User: My target is a VapC family toxin from a type II toxin-antitoxin system in an unclassified Anabaena, and my binder is a nanobody. What site does it sit on?

Target: MKSEIIIDTSPLVAFIDKSDNFHEWTVEKWKNSRPPLFTCEAVIAESGFLLQNVHGGESAILSLLEAEVIKIPFNLSEEVTVIKQLMQQYQFPCL

Starting nanobody: QVQLVESGGGLVQPGRSLRLSCAASGYTRTPLYMAWYRQAPGKQRELVASILILGYTDYADSVKGRFTISRDNGKNTVYLQMNSLKPEDTAVYYCNVDNSDYWGQGTQVTVSS

Reply: The site is mostly helical, with a hydrophobic patch around target Phe15, Trp30 and Val69 and a polar stretch that includes Glu28, Lys31 and Arg34. All structures and outcomes here are computed, and none has been measured. Numbering is sequential along each chain, with no antibody scheme.

The nanobody reaches the patch with Leu32 in CDR1 and with Leu52, Leu54 and Tyr56 in CDR2, while its Asp58 forms a salt bridge with target Lys31. Each mutant is built on, and compared with, the best design so far, called the baseline.

User: What does Asp98 to Glu do to the interaction?

Reply: Nothing notable; the predicted interaction holds. In CDR3, Asp98 only grazes target Arg34 and Pro35. Glu keeps the charge and reaches a little further to rest on Pro35, without evident benefit. The starting design remains the baseline.

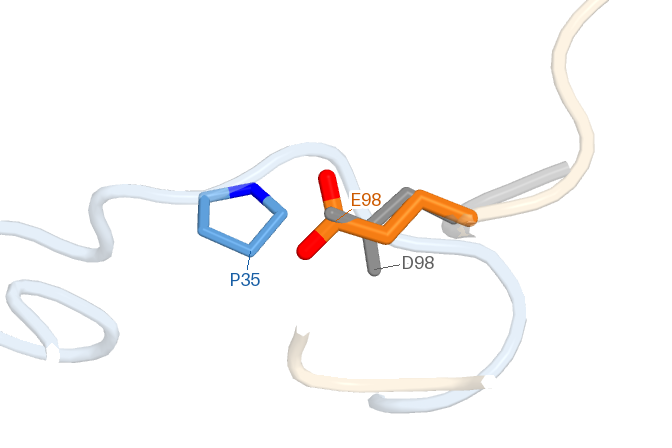
Asp98 to Glu beside target Pro35, with the old side chain gray, the new one orange and the target's residues blue. In every panel, a dashed line is a polar contact in that particular model; the text goes by what most predictions agree on, which may be fewer bonds.

User: Is combining Thr30 to Ser, Leu32 to Arg, Asp58 to Gly and Asn99 to Asp an upgrade or a downgrade?

Reply: A large predicted downgrade. In the baseline, Thr30 touches target Ala67, Leu32 lies against target Trp30, Pro35 and Val69, and Asp58 and Asn99 both engage target Lys31. The mutant cannot be placed reliably. Putting a charge among hydrophobic residues and removing a salt bridge could both hurt, but no single replacement can be blamed.

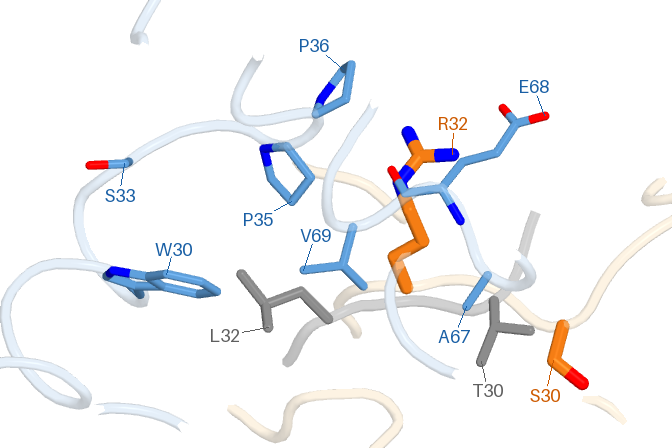
Leu32 to Arg and Thr30 to Ser near target Trp30, Pro35, Ala67 and Val69.

User: How would you categorise Arg29 to Gly?

Reply: As affinity-enhancing, by prediction. In CDR1, Arg29 hydrogen-bonds to the backbone of target Pro35 and leans on Glu68. Gly gives up both and just brushes target Ala67, but neighbouring Thr30 gains a backbone-to-backbone hydrogen bond with that alanine. Glycine's flexibility may let the loop settle there. This mutant becomes the baseline.

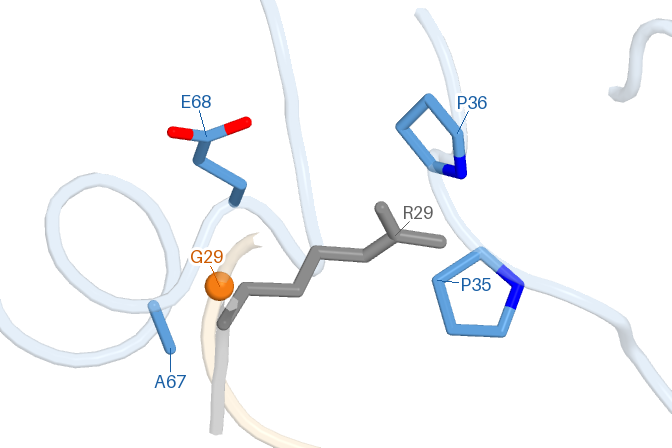
Arg29 to Gly near target Pro35, Ala67 and Glu68.

User: Does Leu32 to Phe make it bind better?

Reply: No, it is predicted to bind far worse. Leu32 fits among target Trp30, Pro35 and Val69. Phe is also hydrophobic, but its rigid ring may be too bulky for that space. That is an inference, since the mutant has no trustworthy bound structure.

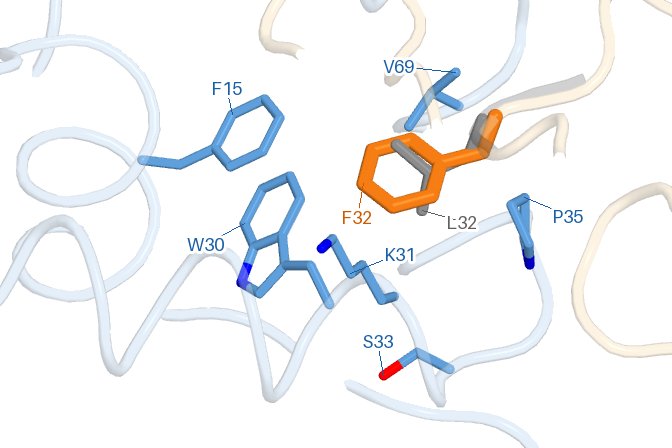
Leu32 to Phe among target Phe15, Trp30, Pro35 and Val69.

User: True or false: the Leu52 to Pro mutant binds less tightly than the baseline.

Reply: True, far less tightly in the prediction. Leu52 covers target Phe15, Val27 and Lys31, and with Pro the nanobody's position becomes uncertain. Proline has less reach, restricts the backbone and lacks an amide hydrogen, so it may distort CDR2 as well as lose contact.

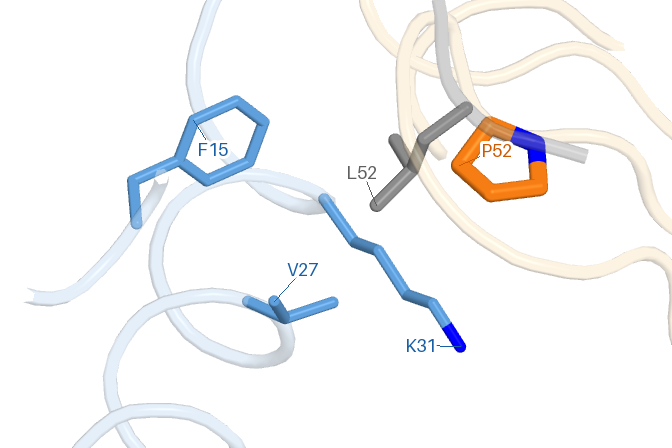
Leu52 to Pro beside target Phe15, Val27 and Lys31.

User: What does Asp98 to His do to the interaction?

Reply: It greatly loosens the modelled interaction. Asp98 rests on target Pro35 in this baseline. His keeps that contact and adds a hydrogen bond to the backbone of target Ser33, while binder Ile53 meets target Val69. However, binder Tyr56 loses its hydrogen bond to the target's Phe15 backbone and its packing against Phe15 and Val27. The local gain seems to come at the expense of CDR2.

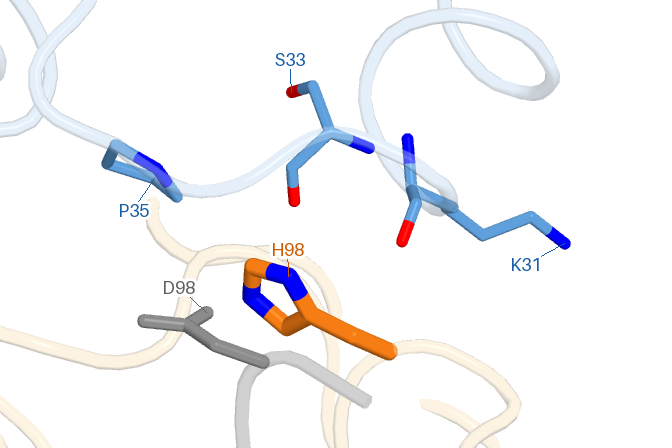
Asp98 to His near target Lys31, Ser33 and Pro35.

User: Is Asn99 to Val an upgrade or a downgrade?

Reply: A steep downgrade in computed binding. Asn99, in CDR3, hydrogen-bonds to the backbone of target Lys31, and its own backbone bonds to target Arg34. Valine's side chain cannot form hydrogen bonds, which may explain the drop, although the mutant's placement is unreliable.

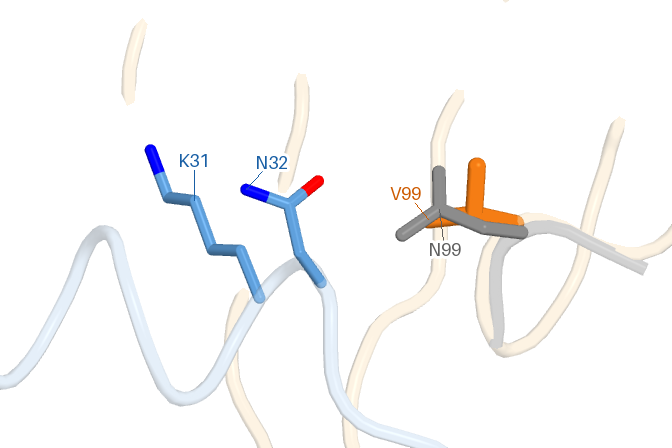
Asn99 to Val, laid onto the earlier design's pose, beside target Lys31 and Asn32.

User: How would you categorise Thr30 to Met?

Reply: As strongly affinity-reducing, by prediction. Thr30 holds CDR1 against target Ala67 through packing and the backbone hydrogen bond. No dependable arrangement emerges for Met, whose long, flexible chain may support the loop less well than a compact, branched one.

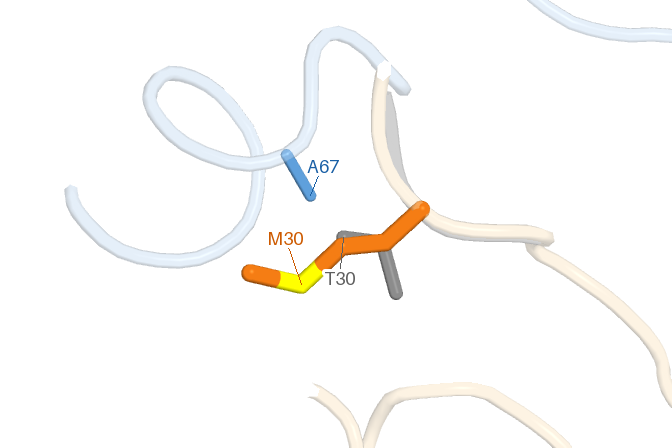
Thr30 to Met beside target Ala67.

User: Does Thr30 to Ala improve binding?

Reply: No, expected binding is far worse. Ala keeps the backbone bond with target Ala67 but loses the packing. Binder Ile53 gains contact with target Phe15 and Val69, while binder Tyr56 loses its hold on target Phe15 and Val27. The backbone bond alone appears insufficient, and both Ala and Met lack threonine's branch at the beta carbon.

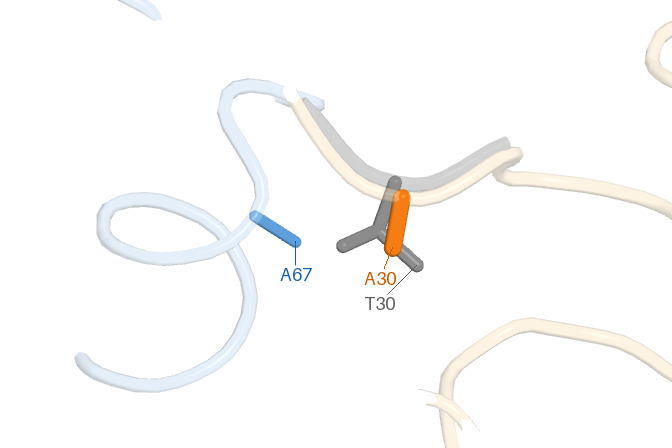
Thr30 to Ala beside target Ala67.

User: True or false: Asn99 to Ser binds less tightly than the baseline.

Reply: True, and by a wide predicted margin. Ser still hydrogen-bonds to the backbone of target Lys31, but the bond from its own backbone to target Arg34 disappears. The shorter side chain may shift the loop to reach its partner, so polarity alone does not seem enough here.

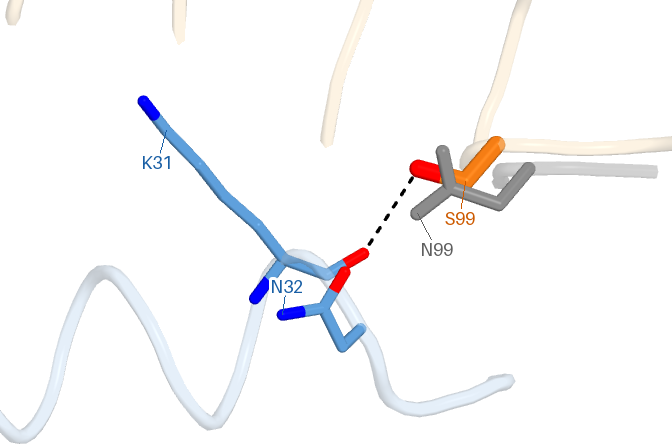
Asn99 to Ser beside target Lys31 and Asn32.

User: What does Ser50 to Thr do to the interaction?

Reply: It sharply loosens the predicted interaction. Either residue at this CDR2 position only skims target Lys31, so local contacts do not explain the result. Further along, binder Tyr56 again loses its hydrogen bond to target Phe15 and its packing on Phe15 and Val27. Perhaps the extra methyl group nudges the loop.

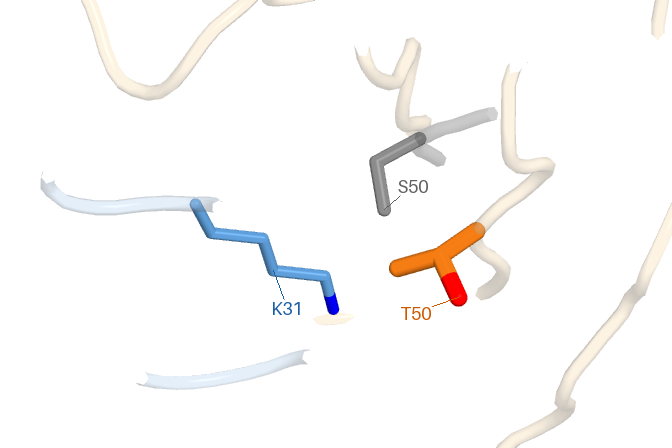
Ser50 to Thr beside target Lys31.

User: Is Ser100 to Trp an upgrade or a downgrade?

Reply: An upgrade in modelled binding. Ser100, in CDR3, hardly reaches target Arg34, whereas Trp lies against it. A broad aromatic ring is a good partner for arginine's flat, charged end and its carbon chain, which probably explains the gain. Trp100 joins Gly29 in the baseline.

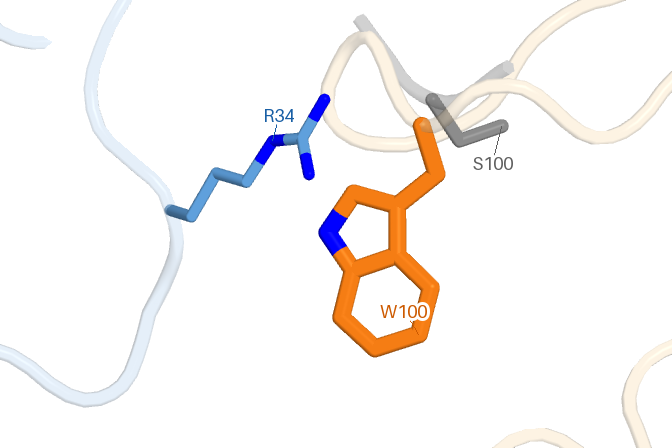
Ser100 to Trp beside target Arg34.

User: How would you categorise Asp98 to Leu?

Reply: As affinity-reducing in the prediction. Both side chains rest on target Pro35. Binder Ile53 and Trp100 gain contacts with target Val69 and Asn32 respectively, and binder Asp58 is no longer close to the like charge of target Glu28. These changes look helpful, so the contacts leave the decline unexplained.

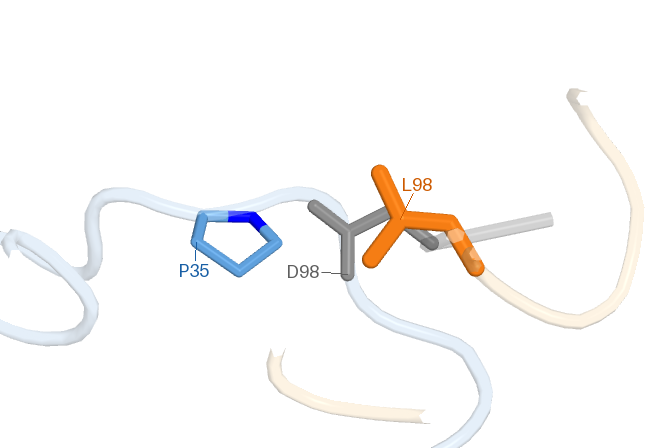
Asp98 to Leu beside target Pro35.

User: Does combining Gly29 to Tyr, Thr30 to Pro, Leu32 to Tyr and Trp100 to Ala improve binding?

Reply: No, computed binding is far worse. The mutant alters the CDR1 stretch facing target Ala67, Trp30, Pro35 and Val69, and removes the ring lying on target Arg34. A stiffer, more crowded loop is a plausible cause, but the complex is too uncertain to interpret and the effects cannot be separated.

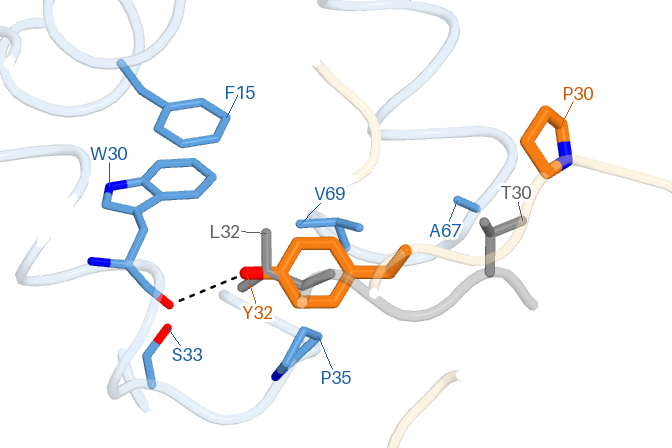
Leu32 to Tyr and Thr30 to Pro near target Trp30, Pro35, Ala67 and Val69.

User: True or false: a mutant with Thr30 to Ile, Leu52 to Met, Asp98 to Glu and Asn99 to Arg binds less tightly than the baseline.

Reply: False; it is predicted to bind more tightly. Ile30, beta-branched like Thr, keeps both the packing and the backbone bond with target Ala67. Met52 stays on target Phe15 and Lys31 and trades Val27 for Trp30, while Glu98 stays on target Pro35.

Arg99 exchanges asparagine's hydrogen bonds for a salt bridge with target Glu28, packing on Lys31 and a hydrogen bond to Asn32. Binder Trp100 leaves target Arg34, which now forms a salt bridge with binder Asp101. The new charge pairs may help, though no replacement can be credited alone. All four enter the baseline.

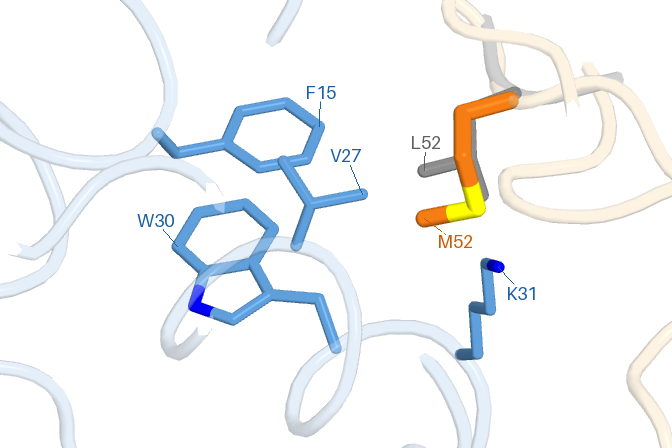
Leu52 to Met among target Phe15, Val27, Trp30 and Lys31.

User: What does Ile53 to Ala do to the interaction?

Reply: It loosens the predicted interaction. In this baseline, Ile53 of CDR2 presses on target Phe15. Ala makes only glancing contact with target Leu64 and Val69, probably leaving the hydrophobic patch less well covered.

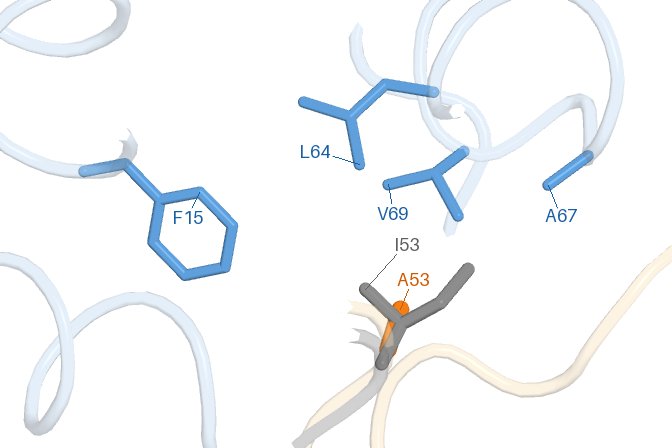
Ile53 to Ala near target Phe15, Leu64, Ala67 and Val69.

User: Is combining Leu32 to Phe, Met52 to Leu, Glu98 to Asp and Arg99 to Gln an upgrade or a downgrade?

Reply: A large downgrade in expected binding. Phe32 keeps leucine's partners and adds target Phe15 and Lys31, but binder Ile30 lets go of target Ala67, and binder Ile53 moves from target Phe15 to Val69. Leu52 misses target Trp30, Asp98 has no steady partner, and Gln99 loses the salt bridge to target Glu28, only grazing Lys31 and Asn32. The ring may displace CDR1, consistent with Phe32 on its own, but the other replacements could contribute.

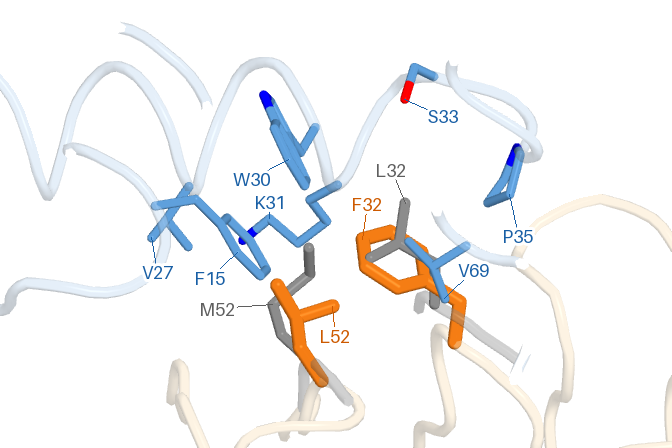
Leu32 to Phe and Met52 to Leu near target Phe15, Trp30, Lys31, Pro35 and Val69.

User: How would you categorise Ile30 to Trp, Tyr33 to Glu, Arg99 to Gly and Asp101 to Gln together?

Reply: As strongly affinity-reducing, by prediction. In the baseline, Ile30 sits on target Ala67 and Tyr33 on target Lys31, while Arg99 and Asp101 pair with target Glu28 and Arg34. Gly and Gln cannot form those salt bridges, and Trp may crowd CDR1. With no reliable structure for the mutant, each replacement's share is unknown.

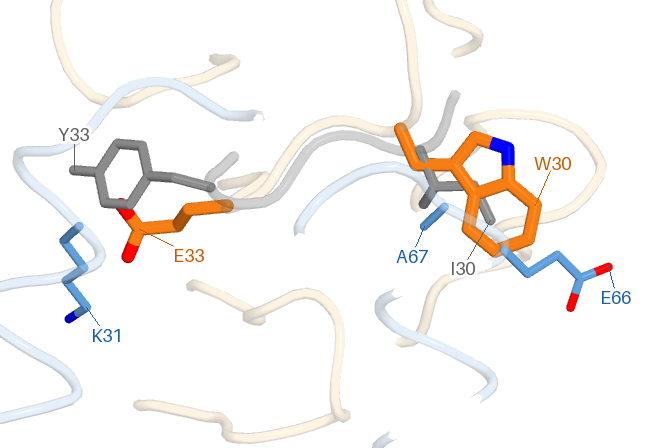
Ile30 to Trp and Tyr33 to Glu near target Lys31, Glu66 and Ala67.

User: Which design comes out best overall?

Reply: The one carrying Arg29 to Gly, Thr30 to Ile, Leu52 to Met, Asp98 to Glu, Asn99 to Arg and Ser100 to Trp. It is predicted to bind far better than the start, and its interface is modelled with confidence.

Final nanobody: QVQLVESGGGLVQPGRSLRLSCAASGYTGIPLYMAWYRQAPGKQRELVASIMILGYTDYADSVKGRFTISRDNGKNTVYLQMNSLKPEDTAVYYCNVERWDYWGQGTQVTVSS

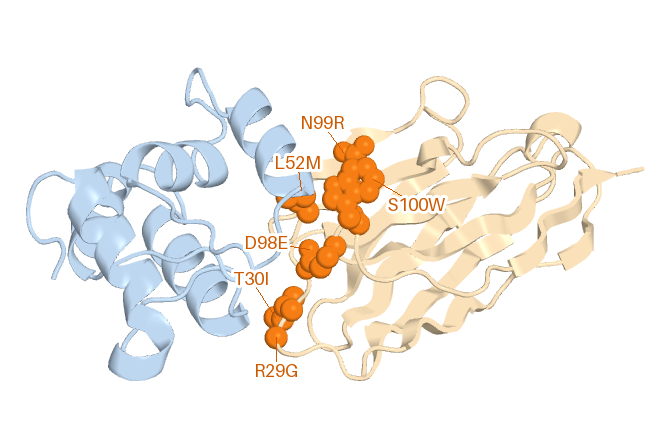
The whole final complex, with the target pale blue, the binder pale orange and the side chains that differ from the start as orange spheres.

User: What does this target want from a binder?

Reply: The predictions favor hydrophobic cover over target Phe15, supplied by binder Met52, Ile53, Leu54 and Tyr56. Tyr56 also hydrogen-bonds to the target backbone at Phe15 and Ile16, and several much poorer mutants disturb it from a distance. In CDR1, they favor Gly at 29, a beta-branched residue at 30 against target Ala67, and Leu at 32 among target Trp30, Pro35 and Val69.

Along the polar stretch, they favor complementary charges: binder Asp58 with target Lys31, binder Arg99 with target Glu28, and binder Asp101 with target Arg34. Binder position 98 does best with an acidic residue, and 100 does better with Trp than Ser, its ring finally hydrogen-bonding to target Asn32.

In the binder, the predictions argue against an aromatic ring at 32, Met or Ala at 30, Thr at 50, Pro at 52, Ala at 53, and Val or Ser at 99. Added contacts in one loop are no guarantee of better predicted binding, especially when another loop loses its hold.